# Fitting a nanobody to a lipocalin-like domain

A lone tyrosine sits among the leucines of this binding site, on a set of β-strands bordered by polar and acidic loops. The target is a lipocalin-like domain-containing protein from Flavobacteriaceae, possibly just one domain of it, and the binder is a 119-residue nanobody. Nothing here was measured: every structure and outcome came from computational prediction.

Target sequence: MKTILLFFSFFLIVSCNSNDDDNGTPQEQHEIMATWNLTRFERGFAQPYQYVDEITWEINPDNTINVNIVDGTEVSNEMPLNISGSYNFTMSDIENELLIDDIIYKFQLSNTGEYLLIEDEIGFDADGMLLLFEKIE

Starting nanobody: EVQLLESGGGLVQPGGSLRLSCAASGRISSSSNLAWFRQAPGKERELVSEIIGGVAINYADSVKGRFTISRDNSKNTLYLQMNSLKPEDTAVYYCNAVIRGRGRIYNYWGQGTLVTVSS

The predicted pose of the binder on its target:
């Protein structure tokens, strides 16, 4: 397992003056900040919705999630972020917690970082919901 | 708080089969991420297979078609069925669970079970 958490191909990290010629080092960002393909929405014992390339979330460092839903996709009224558009989020002080429009969600990344699981605060085993994503490469 | 115990390793001929088990001592949510890793002598630990969110399954390319991961929620146990074993599968196999607790994510590892495929 080679340096999975290192990213860098570039740089030298130098702390310099505020507005000048620092050799910019890419600012480290959370691994969830990527573009994700929703593959599954499930809540309680209801039949799951499964998707292939119809719904994407772009989770950005500027604290927005851009959701694209292909026209005609069947989307539950109970699914979070069920309309194409831009949503605001914050990373909470609590590890693995997102607030999207002030609603609490918990998240987990797979060991490779290629899958993202998001659950509501209640949790799937307690009749909450889950969203399962694959990273787009 | 959660302890993982692997079993089922051993010595097997090339082309043979083994089934590894990983028993967990505490509650594991049905949506927890579970995995098998392995580490051969002199090599880095590598992912073998994982179950993500209780439903999505991923395999390393080197084991696709030969290994099958599964879980039994009623027995709180993760399995790895290993078929068509090759000498390069020789390694210590580790069980891993990433478990959602109260607002936190906990990462648990077993102690490992040795698989030797002798040519």
């Amino acid at each position: 397992m080679k340096t999975i958490l290192l990213f860098f191909s570039f740089f030298l990290i130098v702390s310099c003056n505020s507005n000048d010629d620092d050799n910019g080092t890419p600012q480290e960002q959370h691994e969830i900040m990527a573009t994700w393909n929703l593959t599954r929405f499930e809540r309680g014992f209801a039949q799951p919705y499964q998707y292939v390339d119809e719904i994407t979330w772009e989770i950005n460092p500027d604290n927005t999630i851009n959701v694209n839903i292909v026209d005609g996709t069947e989307v539950s009224n109970e699914m979070p972020l069920n309309i194409s558009g831009s949503y605001n989020f914050t990373m909470s002080d609590i590890e693995n917690e997102l607030l999207i429009d002030d609603i609490i969600y918990k998240f987990q990344l797979s060991n490779t970082g290629e899958y993202l699981l998001i659950e509501d605060e209640i949790g799937f085993d307690a009749d909450g919901m889950l969203l399962l994503f694959e990273k787009i490469e | 708080e959660v302890q993982l115990l692997e079993s089922g390793g051993g010595l097997v001929q090339p082309g043979g089969s083994l089934r590894l088990s990983c028993a967990a001592s505490g509650r594991i949510s049905s949506s927890s991420n579970l995995a098998w890793f392995r580490q051969a002598p002199g090599k880095e630990r590598e992912l073998v297979s994982e179950i993500i969110g209780g439903v999505a399954i991923n395999y390393a390319d080197s084991v696709k078609g030969r290994f099958t991961i599964s879980r039994d929620n009623s027995k709180n146990t993760l399995y790895l069925q290993m078929n068509s074993l090759k000498p390069e599968d020789t390694a210590v196999y580790y069980c891993n669970a990433v478990i959602r607790g109260r607002g936190r994510i906990y990462n648990y590892w077993g102690q490992g079970t040795l698989v030797t495929v002798s040519s």

Both chains are numbered sequentially, without an antibody numbering scheme. At the start, the nanobody's CDR1 hydrogen-bonded to target E119 and D125, its CDR2 touched target Y115 and N111, and its CDR3 lay against target K106 and Q108. Each step mutated the nanobody and was compared with the parent sequence, the best design up to that point.

## Step 1: R27N + S31T + A35V

In CDR1, R27 grazed target D125, S31 hydrogen-bonded to target E119, and A35 just reached target N111. The triple mutant was a poorer predicted binder and was dropped. It had no reliable pose, so its contacts could not explain the loss.

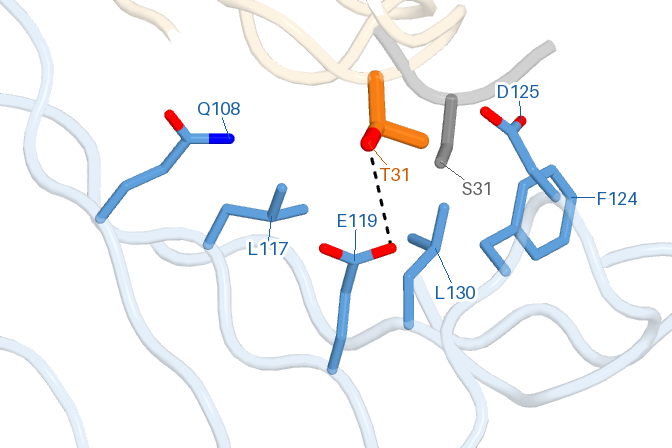
S31T near target Q108, L117, E119 and D125, with the old side chain gray, the new one orange and target residues blue. Each close-up shows one of several predicted models, with close polar atoms joined by dashes; the text goes by what most predictions agree on, which may be fewer bonds.

## Step 2: R104G

R104, in CDR3, made only glancing contact with target E95. With glycine there, the nanobody was predicted to bind far more tightly, and it became the parent sequence.

G104 merely brushed target I94 and E95, but binder N33 gained a hydrogen bond to target Q108 and binder E50 packed against target N111. Removing a long side chain and freeing the backbone may have let the nanobody settle better.

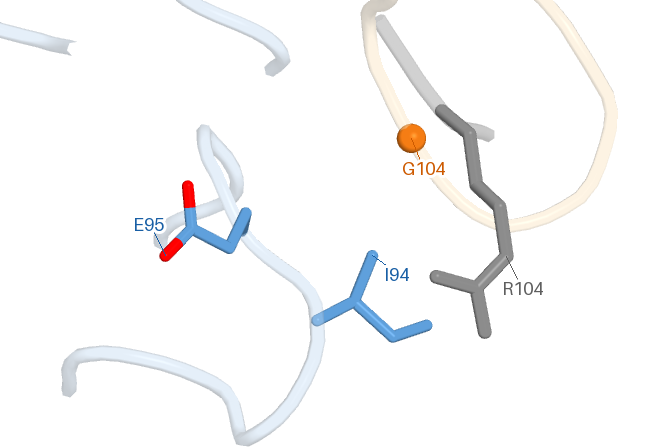
R104G beside target I94 and E95, with the old binder laid onto the new pose.

## Step 3: R100I + N107S

Both positions lie in CDR3. R100 rested on target K106 and E121 and hydrogen-bonded to the backbone of D120 and E121, while N107 paired backbones with target T25. The result was a better predicted binder, and both mutations were kept.

In a shifted pose, I100 packed on target K106, Q108 and E119, S107 had no stable contact, and binder N58 hydrogen-bonded to target T112. The gain could not be assigned to either mutation.

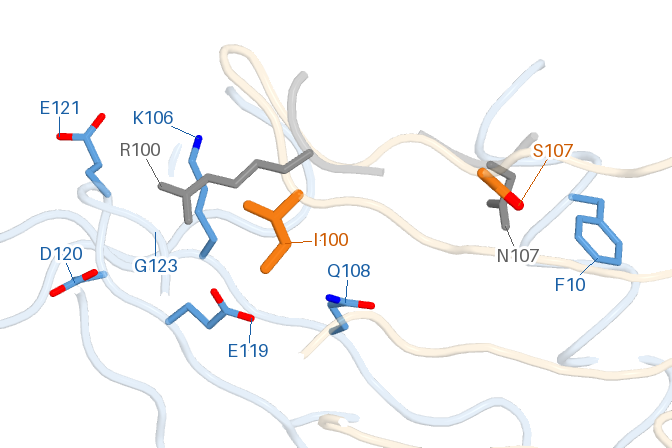
R100I + N107S, with target residues including K106, Q108, E119 and E121.

## Step 4: N33P + V98N + I100R

Target Q108 was a partner of all three residues: N33 in CDR1 hydrogen-bonded to it, and V98 and I100 in CDR3 packed against it. Predicted binding tightened, making this the new parent sequence.

The pose moved again. P33 lay on target Q108 and L117, N98 hydrogen-bonded to Q108, and the restored R100 regained its bonds to the target backbone. Proline may have stiffened CDR1 while asparagine supplied a polar partner for Q108. Since improvements accompanied both removing and restoring R100, neither residue was clearly preferred there.

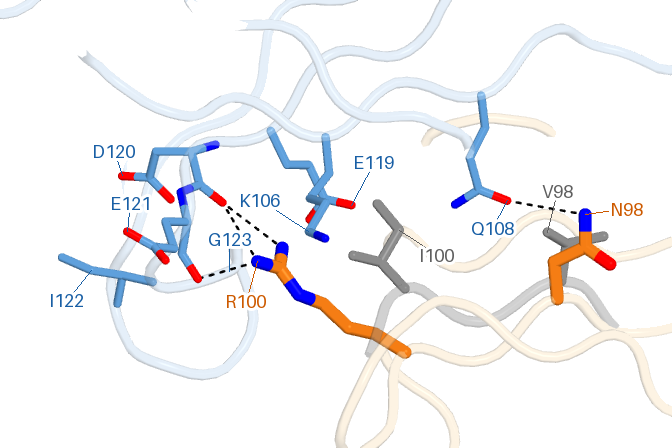
I100R and V98N, with target residues including K106, Q108, D120 and E121.

## Step 5: S31W + I105D

S31 hydrogen-bonded to target E119 and touched F124, and I105 in CDR3 packed on target Q108. This pair was predicted to bind more weakly and was discarded.

W31 reached target R40, L117 and L130, and D105 hydrogen-bonded to target N96. However, the E119 bond was gone, and the shifted nanobody lost packing elsewhere, including V55 against target R40. Tryptophan's bulk or aspartate's charge could have been responsible.

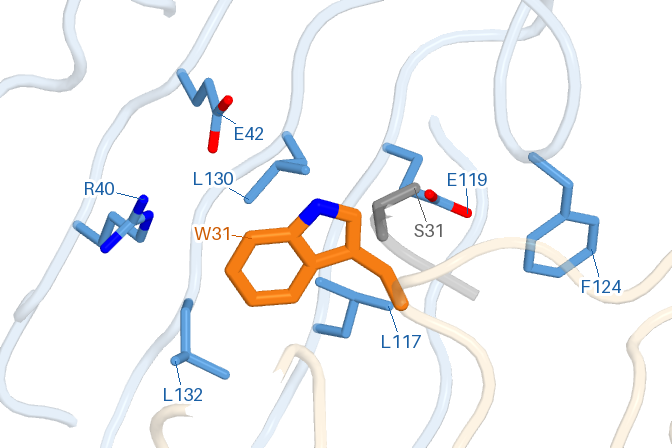
S31W among target residues including R40, L117, E119 and L130.

## Step 6: S31N + G53A

The bond from S31 to target E119 was again in play, along with G53 in CDR2, which skimmed target L117. The variant came out a poorer predicted binder, leaving the parent sequence unchanged.

N31 still hydrogen-bonded to E119, and A53 only grazed target L117 and L132. The pose shifted and binder P33 came off L117, suggesting that even modest extra volume may be awkward here.

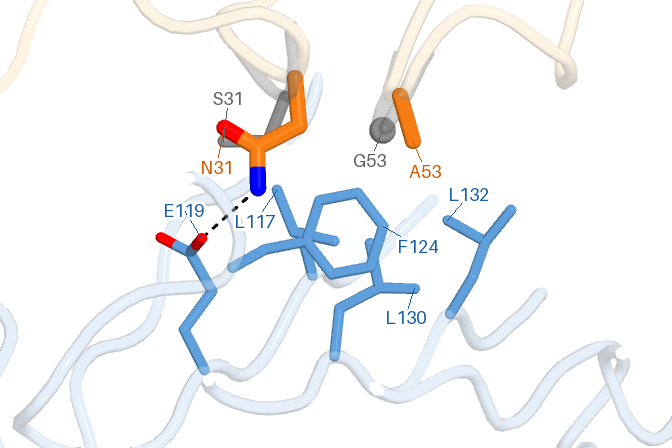
S31N + G53A near target L117, E119 and L132, with the old binder laid onto the new pose.

## Step 7: S29D

S29, in CDR1, touched and hydrogen-bonded to target D125. Aspartate left predicted binding about the same and was not adopted.

D29 put a negative charge near D125, which is normally unfavorable. New contacts in the shifted pose, including binder I52 on target Y115 and L117, may have offset that cost.

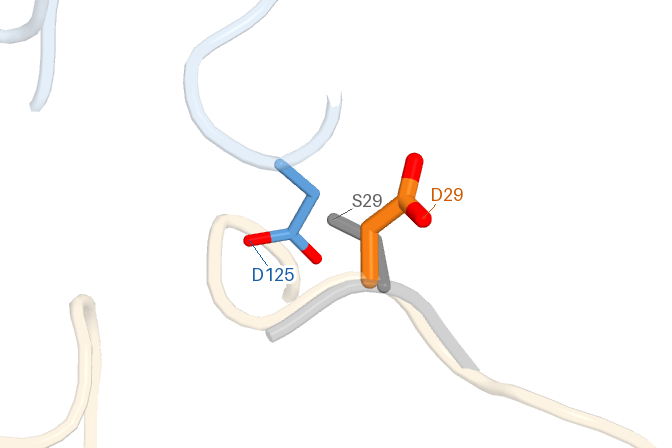
S29D beside target D125, with the old binder laid onto the new pose.

## Step 8: P33T + N98H

P33 packed on target Q108 and L117, and N98 hydrogen-bonded to Q108. Replacing both made a far poorer predicted binder, which was set aside.

T33 formed its own hydrogen bonds to Q108 but did not cover L117, while H98 scarcely reached target Q108 and N111. The pose shifted, perhaps because proline's rigidity or asparagine's compact amide was missing.

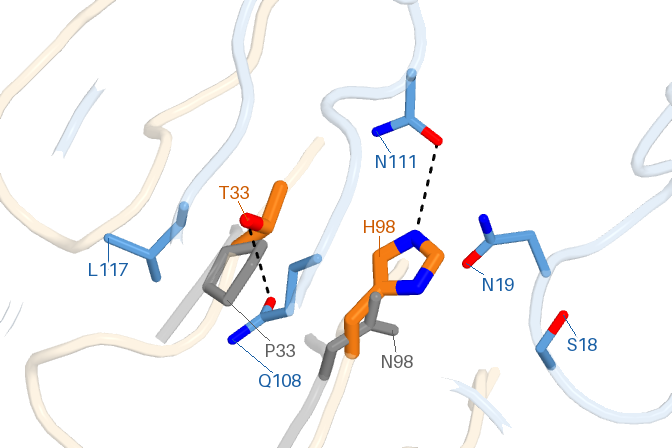
P33T + N98H, with target residues including Q108, N111 and L117.

## Step 9: P33N + G53R

Both old residues faced target L117, P33 packing on it and on Q108, and G53 barely reaching it. The mutant was predicted to bind more weakly and was not kept.

R53 formed a salt bridge with target E42 and packed on L130. N33, though, only brushed the target from Q108 to N111, and binder N98 lost its bond to Q108 as the pose moved. The new charge pair apparently did not make up for those losses.

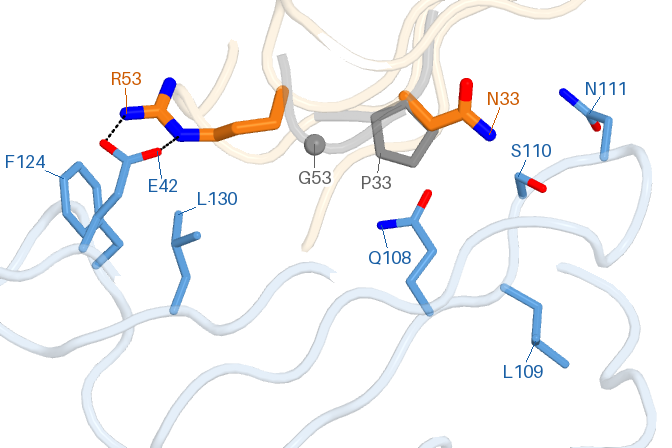
P33N + G53R with target residues including E42, Q108 and L130, and the old binder laid onto the new pose.

## Step 10: A35Q

A35, at the end of CDR1, lightly touched target N111. Glutamine gave a poorer predicted binder, so alanine stayed.

Q35 engaged N111 no better, while binder F37 lost its packing on N111 and binder N98 its bond to target Q108. The longer side chain probably crowded its neighbors.

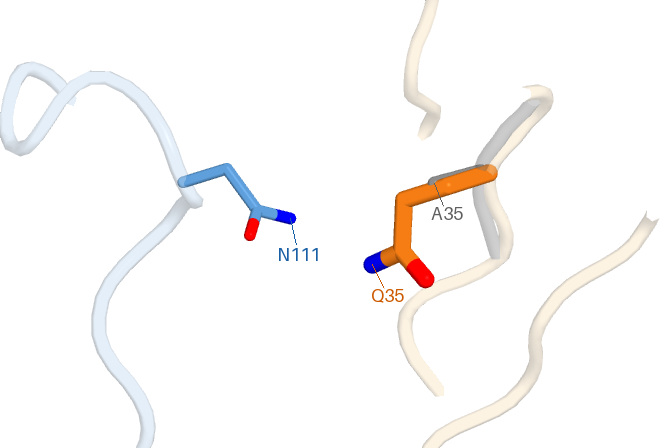
A35Q next to target N111.

## Step 11: I52L + A56P

In CDR2, I52 packed on target S110, and A56 on target Y115 and L132. The double mutant was predicted to bind more tightly and took over as the parent sequence.

In the shifted pose, L52 lay on target L117 and L132, and P56 had no lasting contact. Binder V55 also reached L132, while binder I57 packed on Y115 and bonded to it through its own backbone. Binder P33 slipped off target Q108. Leucine's shape may suit this nonpolar patch, and proline may have positioned its neighbors, but neither was tested alone.

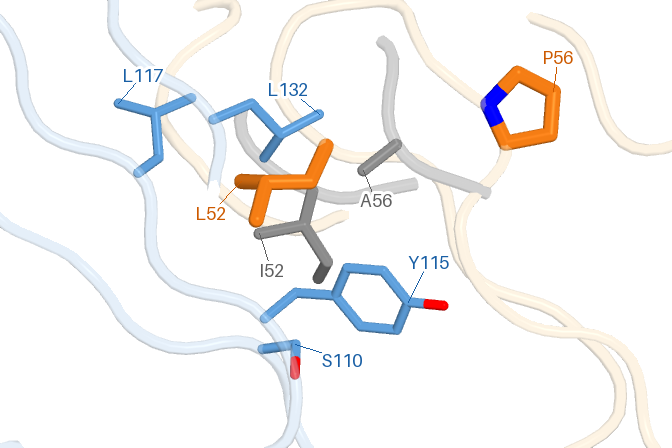
I52L + A56P near target S110, Y115, L117 and L132, with the old binder laid onto the new pose.

## Step 12: S31F + S32T + S107D

S31 now touched target L117 as well as bonding to E119, S32 skimmed target Q108, and S107 paired backbones with target G24 and T25. Predicted binding became far weaker, and the mutations were rejected.

The nanobody took a different pose, with F31 on target K106 and Q108, T32 making no steady contact, and D107 barely reaching target N111. Losing both the E119 bond and the backbone pairing probably contributed.

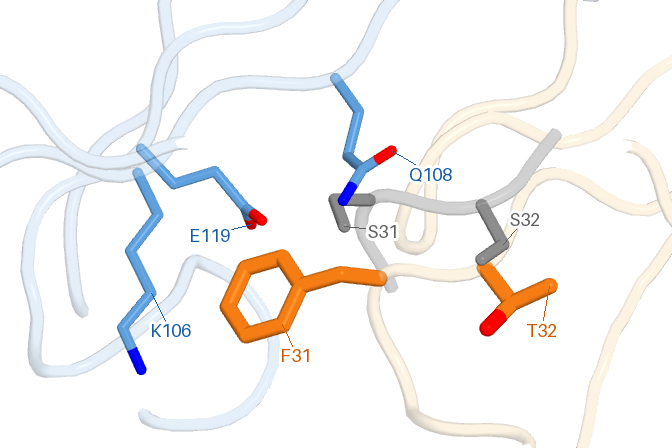
S31F + S32T near target K106, Q108 and E119, with the old binder laid onto the new pose.

## Step 13: S31L + Y106T

S31 held the same contacts, and Y106 in CDR3 lay along target G24, T25 and P26. This design was a much poorer predicted binder and went no further.

L31 packed on target K106, Q108, L117 and E119 but could not hydrogen-bond through its side chain. T106 lost steady contact, and the pose shifted. Threonine was probably too small to replace the ring, though either mutation could have driven the decline.

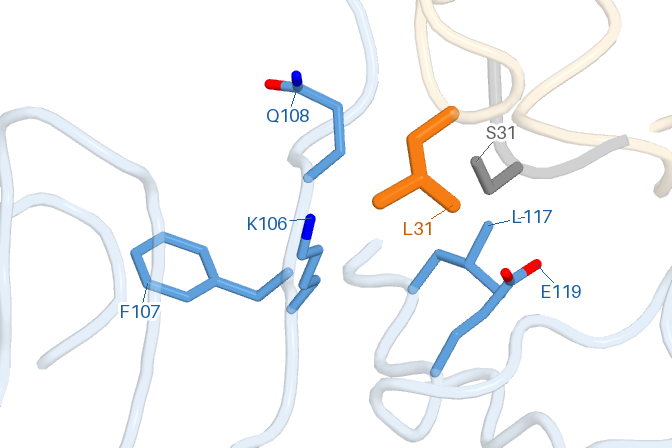
S31L among target K106, F107, Q108, L117 and E119.

## Step 14: N58Y

N58, in CDR2, rested against target Y115. Tyrosine made no real difference to predicted binding, and the parent sequence stood.

Y58 found no stable partner, and binder I57 lost its backbone bond to Y115. Those contacts appeared dispensable.

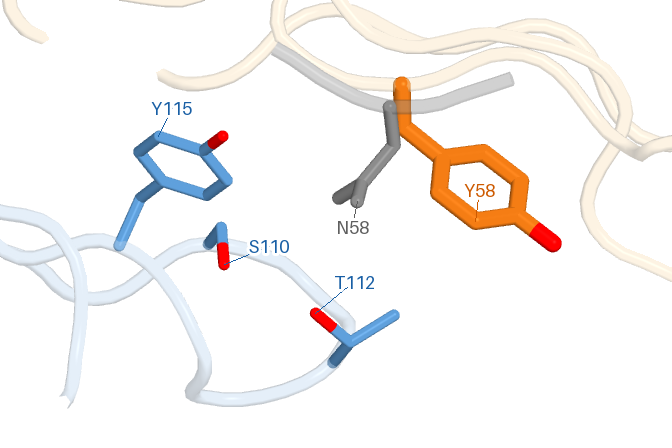
N58Y near target S110, T112 and Y115.

## Step 15: P33N + I99R + S107D

P33 now only skirted target Q108 through N111, I99 in CDR3 had no steady contact, and S107 paired with target G24 and T25. The combination was predicted to bind more weakly and was dropped.

N33 hydrogen-bonded to the backbone of target L109, and R99 formed a salt bridge with target E119. But D107 lost the pairing, and in the shifted pose binder F37 and N96 let go of target N111. These losses may have outweighed the new bonds.

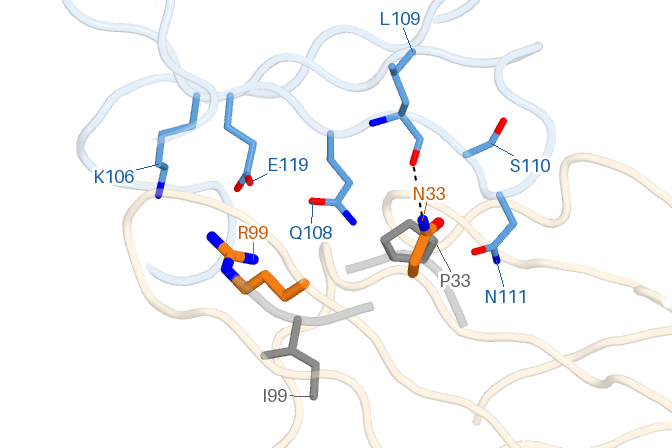
P33N and I99R, with target residues including L109, N111 and E119.

## Step 16: I57V + N58Y

I57 and N58 both packed on target Y115, with I57 adding a backbone hydrogen bond. The variant was about as good a predicted binder as the parent sequence, which was retained.

V57 kept the packing without the bond, Y58 touched target T112, and binder L52 gained contact with target S110 and Y115. This edge of CDR2 again seemed tolerant.

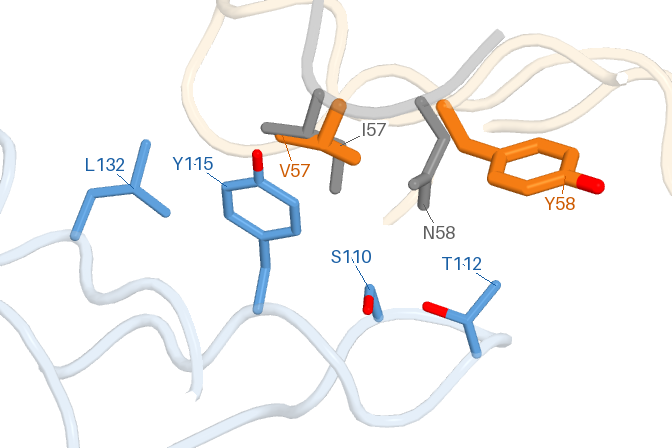
I57V + N58Y near target S110, T112, Y115 and L132.

## Step 17: S29H + E50Q

S29 only grazed target D125, whereas E50 in CDR2 packed on target S110 and N111 and hydrogen-bonded to N111's side chain and backbone. The mutant was predicted to bind far more weakly and was discarded.

No dependable pose emerged. Since position 29 had tolerated aspartate, losing E50's carboxylate was the likelier cause, although histidine could not be ruled out.

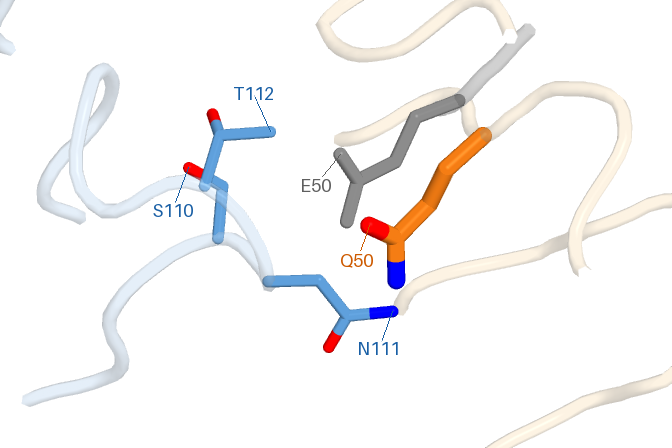
E50Q beside target S110, N111 and T112.

## What this target wants from a binder

The best design came from step 11 and carried N33P + I52L + A56P + V98N + R104G + N107S. It was a far better predicted binder than the starting nanobody, with a confidently modelled interface.

Final nanobody: EVQLLESGGGLVQPGGSLRLSCAASGRISSSSPLAWFRQAPGKERELVSEILGGVPINYADSVKGRFTISRDNSKNTLYLQMNSLKPEDTAVYYCNANIRGRGGIYSYWGQGTLVTVSS

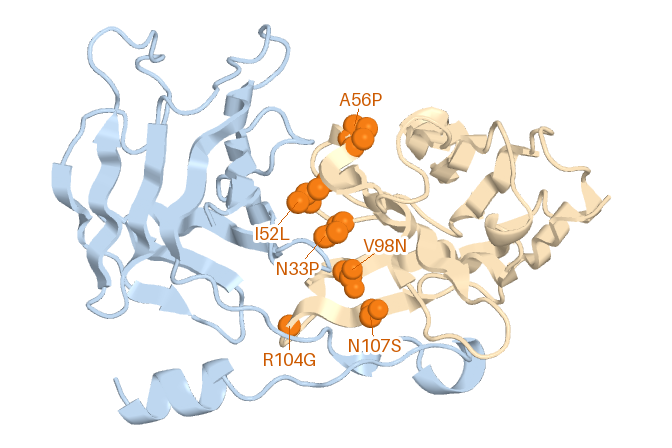
The final complex, with the target pale blue, the binder pale orange and side chains that differ from the start as orange spheres.

The predictions favor polar partners around target N111, supplied by binder E50, N96 and N98, with F37 packed alongside. They favor aliphatic side chains, binder L52 and V55, over target L117 and L132. The target's acidic residues were met by small hydroxyls, S31 at E119 and S30 at D125, plus a salt bridge from R27 to D125.

In CDR3, the favored design had glycine at 104, the clearest single gain. Binder I105 and S107 paired backbones with the target's G24 to Q27 stretch, Y106 and Y108 added aromatic packing around target G24, and R100 lay on target K106. Binder positions 29, 57 and 58 allowed some variation.

The predictions argue against enlarging A35. More tentatively, because these mutations came in groups, they disfavor larger residues at 31 or 53, aspartate at 105 or 107, and replacing P33, E50, N98 or Y106. A new salt bridge was not enough to improve predicted binding when the contacts around target Q108 and N111 gave way.